# Fitting a minibinder to an ArsR-type helix-turn-helix protein

A lone phenylalanine, the only one in the target, projects from a helix at one side of the binding site. Nearby lie a short glycine-histidine loop and a helical surface rich in alanine and leucine. The target is an HTH arsR-type domain-containing protein from an unclassified Sphingomonas, and its designed partner is a 93-residue minibinder.

Target sequence: MNSERIPTILAAAGHPTRFEVLRLLSGEKDGLAAGEIGRRLEVGQSTLSSHLKKLADADLVSTTRSGTTISYRLNRSTAEAVGKAMTEL

Starting binder: PSVKTIITMFIGVVLLGLILADVADIPMKAEKSILKALKKAGKSKEVKEIVKLIEETIKESENFYALPPDKRGKSEKKILKLVEKIEELADAL

Every structure and binding outcome here comes from computational prediction, with nothing measured in a lab. Each trial makes one replacement in the parent sequence, meaning the best binder so far, and is judged against it.

## Binder helix 1 and its surroundings

Problem: Binder V23 sits in a loop and has no steady contact with the target. Does V23K leave predicted binding better or worse?

Solution: Better, and V23K joins the parent sequence. The lysine finds no steady partner in this model either, so contacts don't explain the gain.

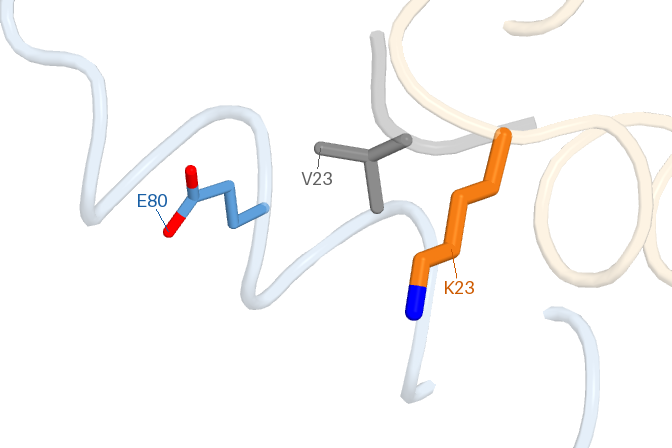
V23K near target E80, with the old side chain gray, the new one orange and target residues blue. The close-ups each come from a single predicted structure, whose polar contacts are dashed; the text goes by what most predictions agree on, which may be fewer bonds.

Problem: Binder L16, on helix 1, rests against target A13 and A79. Is L16F harmful or helpful to the complex?

Solution: Very harmful, the prediction says. The ring reaches target L60, A79 and V82, while binder M9, I26 and K29 lose contacts along the target's last helix. Its bulk may shift how the binder sits.

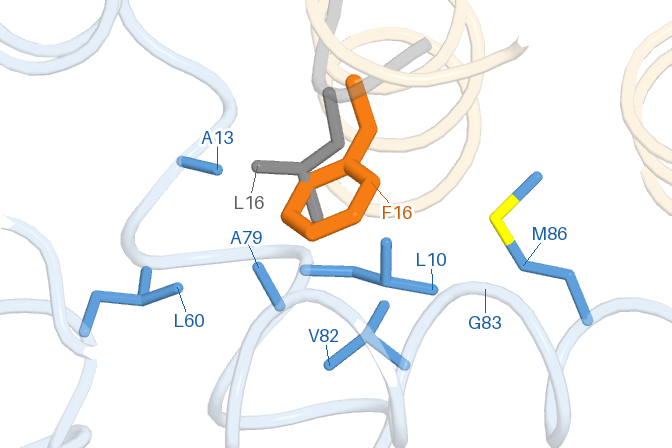
L16F among target A13, L60, A79 and V82.

Problem: Binder E87, on helix 4, grazes target G14 and P16. True or false: E87Y changes predicted binding very little.

Solution: True, so the glutamate stays. Tyrosine lies against target H15 and P16, but several helix 1 contacts fade, perhaps cancelling any benefit.

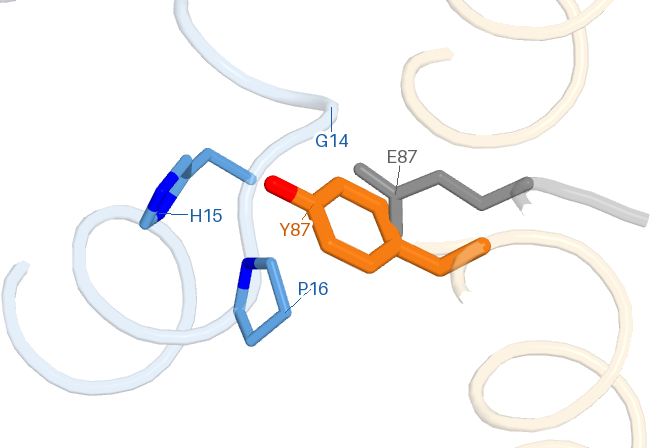
E87Y beside target G14, H15 and P16.

Problem: Binder L15, on helix 1, touches target G14 and that lone phenylalanine, F19. Does L15Y do anything to binding at all?

Solution: Yes, it strengthens predicted binding and is carried forward. Tyrosine keeps both contacts and adds target H15 and P16. A flat ring spread across this loop plausibly buries more surface than leucine does.

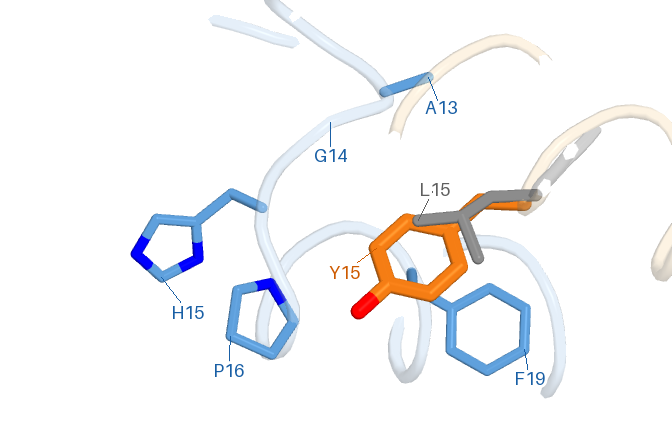
L15Y with target G14, H15, P16 and F19.

Problem: Binder Y15 now spans target G14, H15, P16 and F19. Is complex formation favoured or disfavoured by Y15W?

Solution: Strongly disfavoured in the model. Tryptophan touches the same target residues plus A13, so the contacts offer no clear explanation. Touching more need not mean fitting better.

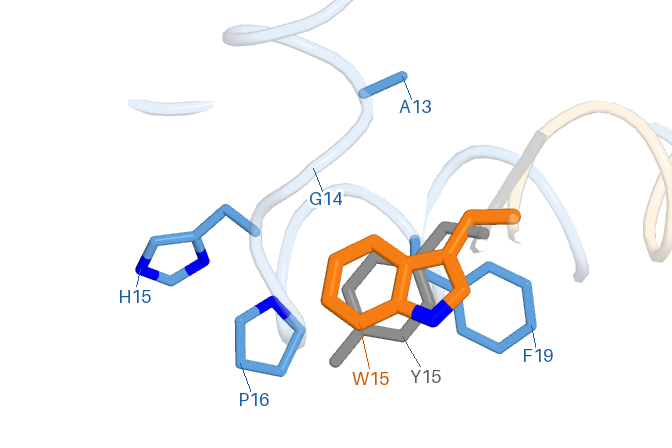
Y15W with target A13, G14, H15, P16 and F19.

Problem: Binder G12, on helix 1, only brushes target L10, A13 and G14. Does G12L bind better or worse than the parent sequence?

Solution: Far worse, by prediction. The binder can no longer be placed reliably, so there are no new contacts to interpret. Glycine, with no side chain, may be what lets this helix approach so closely.

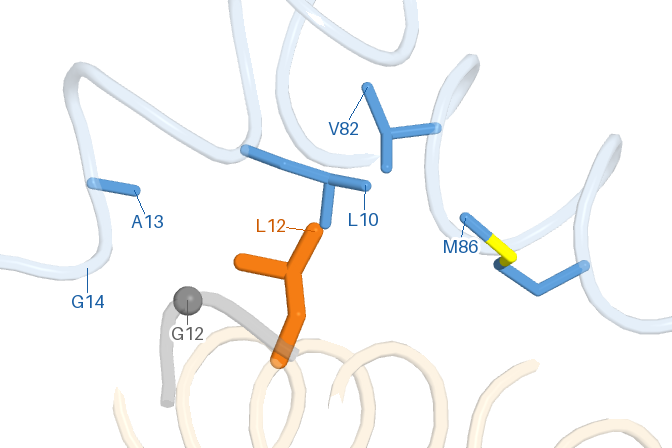
G12L near target L10, A13 and G14.

Problem: Back at binder Y15, the ring covers target G14 through P16, along with F19. Is Y15I harmful or helpful?

Solution: Harmful, with a large predicted loss. Isoleucine retains only target F19. Branching close to the backbone may fit poorly here, though contacts alone can't establish that.

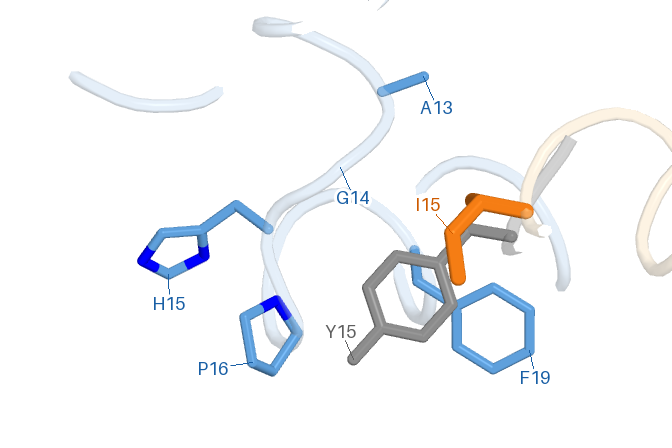
Y15I beside target G14, H15, P16 and F19.

Problem: Binder G12 lies just within reach of target L10, A13 and G14. True or false: G12W changes binding very little.

Solution: False; predicted binding deteriorates sharply. No trustworthy arrangement of the complex emerges, probably because the largest side chain has no room where the smallest residue sits.

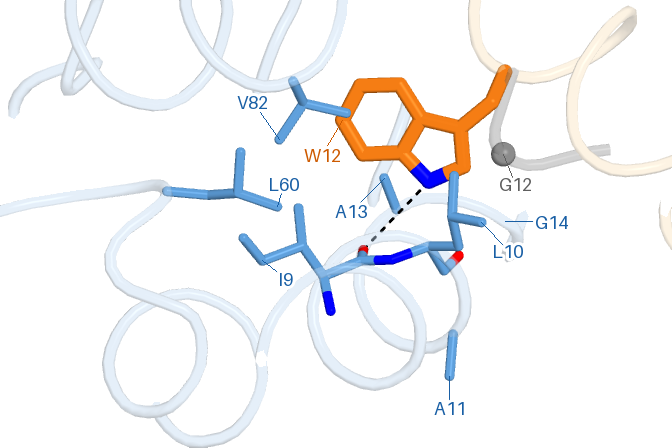
G12W among target I9, L10, A13, G14 and V82.

Problem: Binder Y15 lays a hydroxyl-bearing ring against the target loop and F19. Does Y15T, which offers a hydroxyl without the ring, do anything to binding?

Solution: Yes, it greatly weakens modelled binding. Threonine touches target F19 and hydrogen-bonds to the backbone of A13, but leaves G14, H15 and P16. Like isoleucine, it branches near the backbone, which may be the shared difficulty. Tyrosine stays.

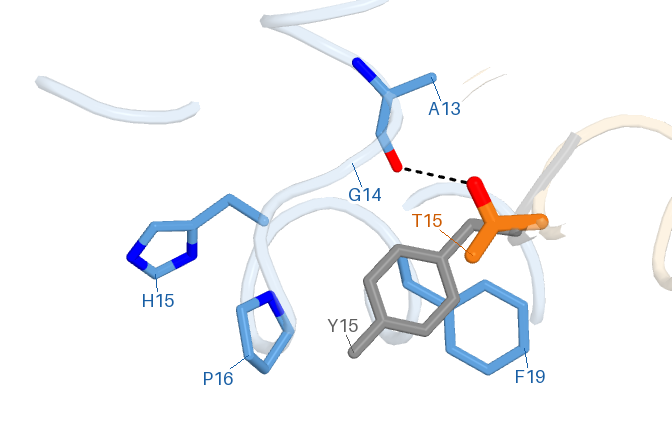
Y15T with target A13, G14, H15, P16 and F19.

## Binder helix 2 and the target's last helix

Problem: Binder P27, on helix 2, has no lasting contact with the target. Is complex formation favoured or disfavoured by P27F?

Solution: Favoured in the prediction, so P27F joins V23K and L15Y in the parent sequence. The ring settles on target G83, and binder D22 gains a salt bridge to target R76. Glycine leaves an open patch on a helix that a ring can cover, and removing proline may also steady the binder's own helix.

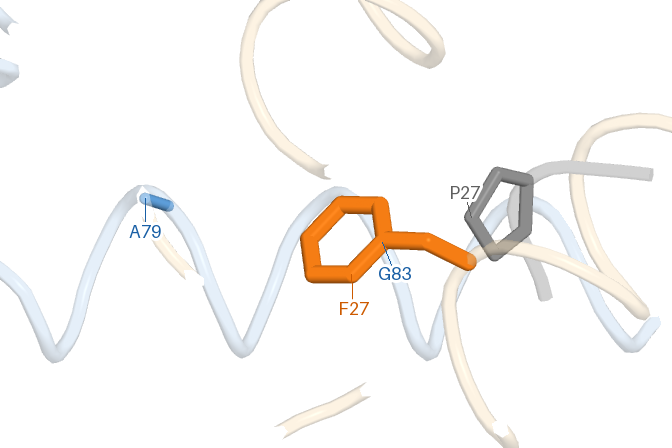
P27F near target A79 and G83.

## The middle of binder helix 1

Problem: In this new parent sequence, binder G12 still skims target L10, A13 and G14. Does G12I leave binding better or worse?

Solution: Much worse, as computed. Isoleucine presses on those same residues, but binder T8, M9 and V13 lose target A11, P7 and L10, respectively. The added side chain seems to wedge the helix away.

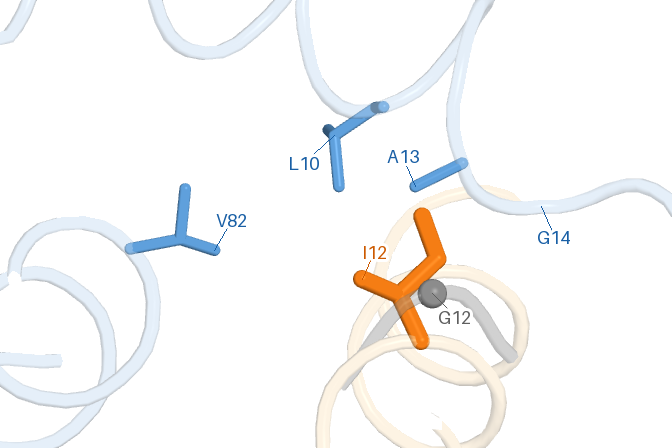
G12I with target L10, A13, G14 and V82.

Problem: Consider a ring at binder G12, in place of its faint contact with target L10, A13 and G14. Is G12F harmful or helpful?

Solution: Predicted to be very harmful. Phenylalanine reaches target I9, A13, L60 and V82, while binder T8, M9 and V13 lose the same contacts as with isoleucine. Crowding is again the likely cause.

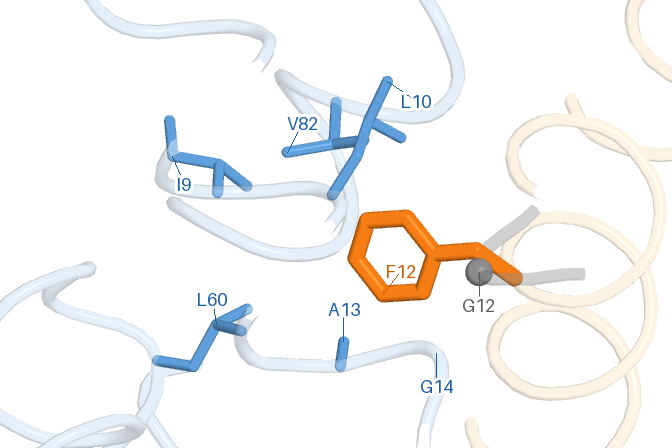
G12F among target I9, A13, L60 and V82.

Problem: Binder L16 still bridges target A13 and A79. True or false: L16Y changes binding very little.

Solution: False; computed binding deteriorates badly. Tyrosine hydrogen-bonds to the backbone of target I9 and touches L10, A13, L60 and A79, but binder T8, M9 and I11 lose contacts. Accommodating the long ring probably displaces helix 1.

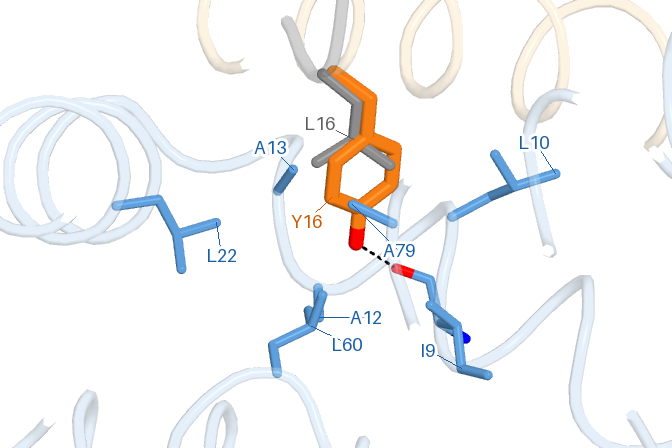
L16Y among target I9, L10, A13, L60 and A79.

Problem: Binder Y15 currently contacts target G14, H15 and F19. Does Y15D do anything to binding at all?

Solution: Not really; the prediction is neutral, and tyrosine stays. Aspartate touches only target F19, just as isoleucine does in its much poorer trial, so contacts don't explain the difference. Aspartate lacks the early branch, but the parent sequence has also changed between those trials.

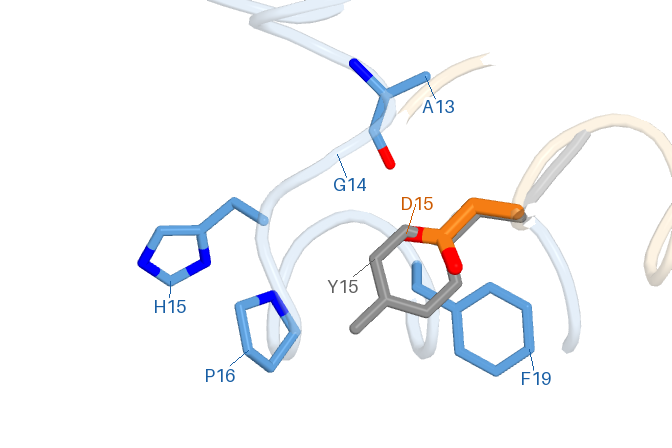
Y15D beside target G14, H15 and F19.

Problem: Binder L16 touches target A13 and A79 as before, but the parent sequence has gained L15Y and P27F since phenylalanine was tried here. Is complex formation now favoured or disfavoured by L16F?

Solution: Disfavoured again in the model. The ring adds target L10, L60 and V82, while binder Y15 loses target H15. This space appears better suited to leucine than to an aromatic ring.

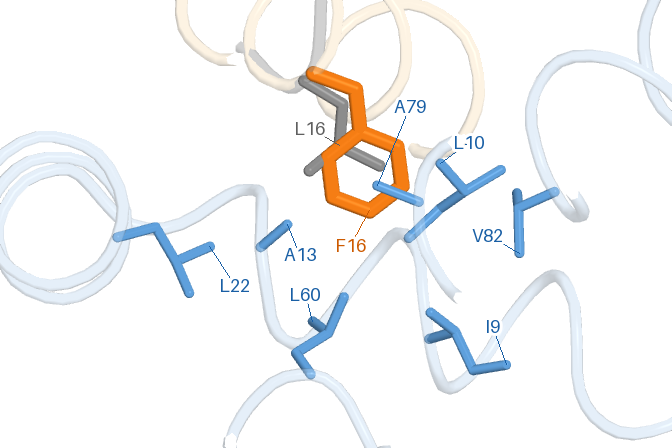
L16F with target L10, A13, L60, A79 and V82.

## Around the two ends of the target chain

Problem: Binder A30, on helix 2, sits against target M86. Does A30I leave predicted binding better or worse?

Solution: Worse, so alanine stays. Isoleucine still touches target M86, but binder M9 and V13 no longer do. The larger side chain may crowd its neighbours off the methionine they share.

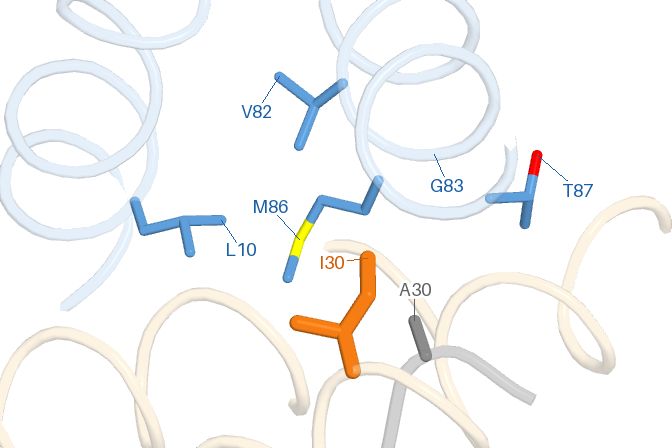
A30I near target G83, M86 and T87.

Problem: Binder I11, on helix 1, leans on target G14. Is I11Y harmful or helpful to the complex?

Solution: Neither; it is predicted to be roughly neutral and is not kept. Tyrosine also touches only target G14, suggesting that its extra surface goes unused.

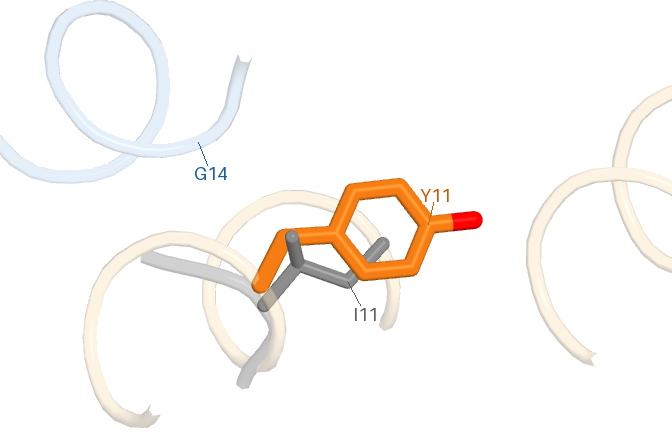
I11Y beside target G14.

Problem: Binder K36, on helix 2, has no regular partner on the target. True or false: K36R changes predicted binding very little.

Solution: True, and lysine stays. Arginine keeps the positive charge and finds no steady partner either, so the target probably sees little difference.

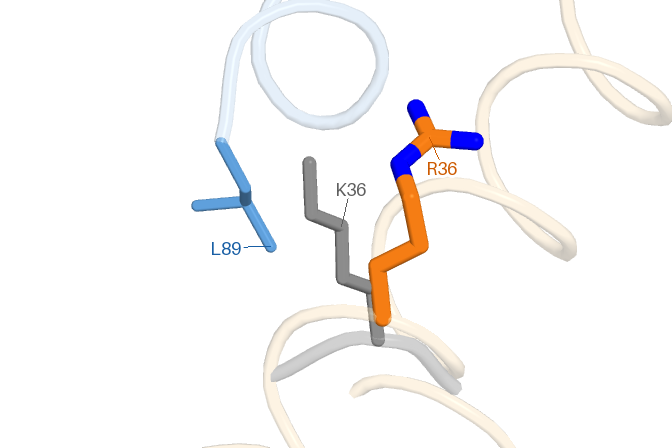
K36R near target L89.

Problem: Binder M9, on helix 1, nestles against target P7, L10 and M86. Does M9P do anything to binding at all?

Solution: Not really; modelled binding is about equal, and the parent sequence stands. Proline only grazes target L10 and M86, and binder T8 loses target A11. Since proline also tends to disrupt helices, the tolerance is surprising, and these contacts may contribute little.

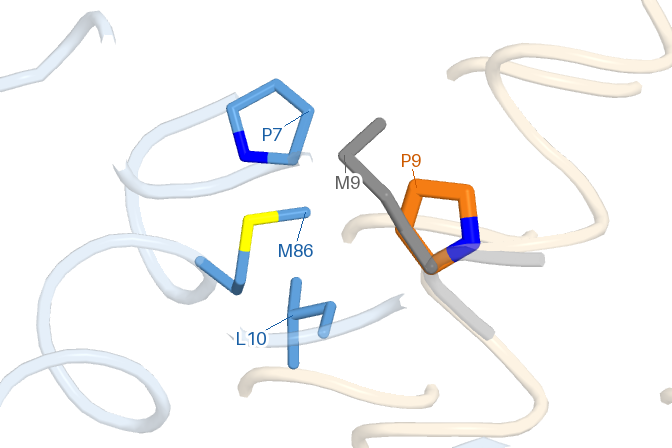
M9P with target P7, L10 and M86.

## The whole interface

The best design carries L15Y/V23K/P27F. It is predicted to bind far better than the starting binder, with a confidently modelled interface.

Final binder: PSVKTIITMFIGVVYLGLILADKADIFMKAEKSILKALKKAGKSKEVKEIVKLIEETIKESENFYALPPDKRGKSEKKILKLVEKIEELADAL

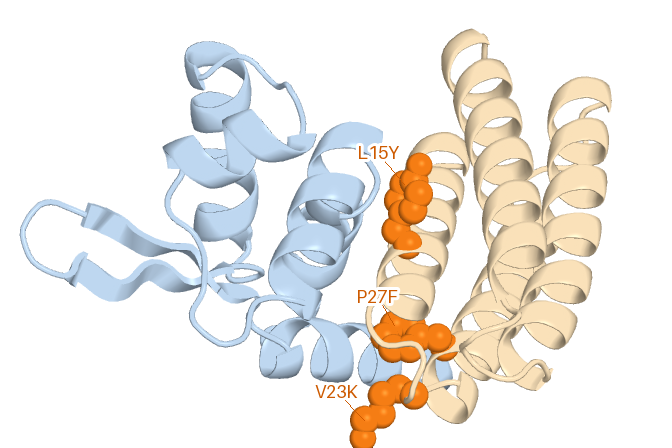
The final complex, with the target pale blue, the binder pale orange and the L15Y/V23K/P27F side chains as orange spheres.

What does this target want? The predictions favour a helix lying close against target L10, A13 and G14, with glycine at binder position 12 and leucine at 16. Binder Y15, L18, I19 and L80 gather around target F19. At binder position 15, tyrosine improves on leucine, although aspartate's similar showing suggests a ring is not essential.

Along the target's last helix, the predictions favour phenylalanine at binder position 27 over target G83, and a small alanine at binder position 30 against target M86. Charges line the rim: in the final model, binder D22 pairs with target R76, binder E76 with target R23, and binder K23 with target E80, a possible reason for that lysine's benefit.

In the binder, the predictions argue against bulk at positions 12 and 30, aromatic rings at 16, and tryptophan, isoleucine or threonine at 15. They favour adding surface where there appears to be room, while keeping the closely packed positions compact.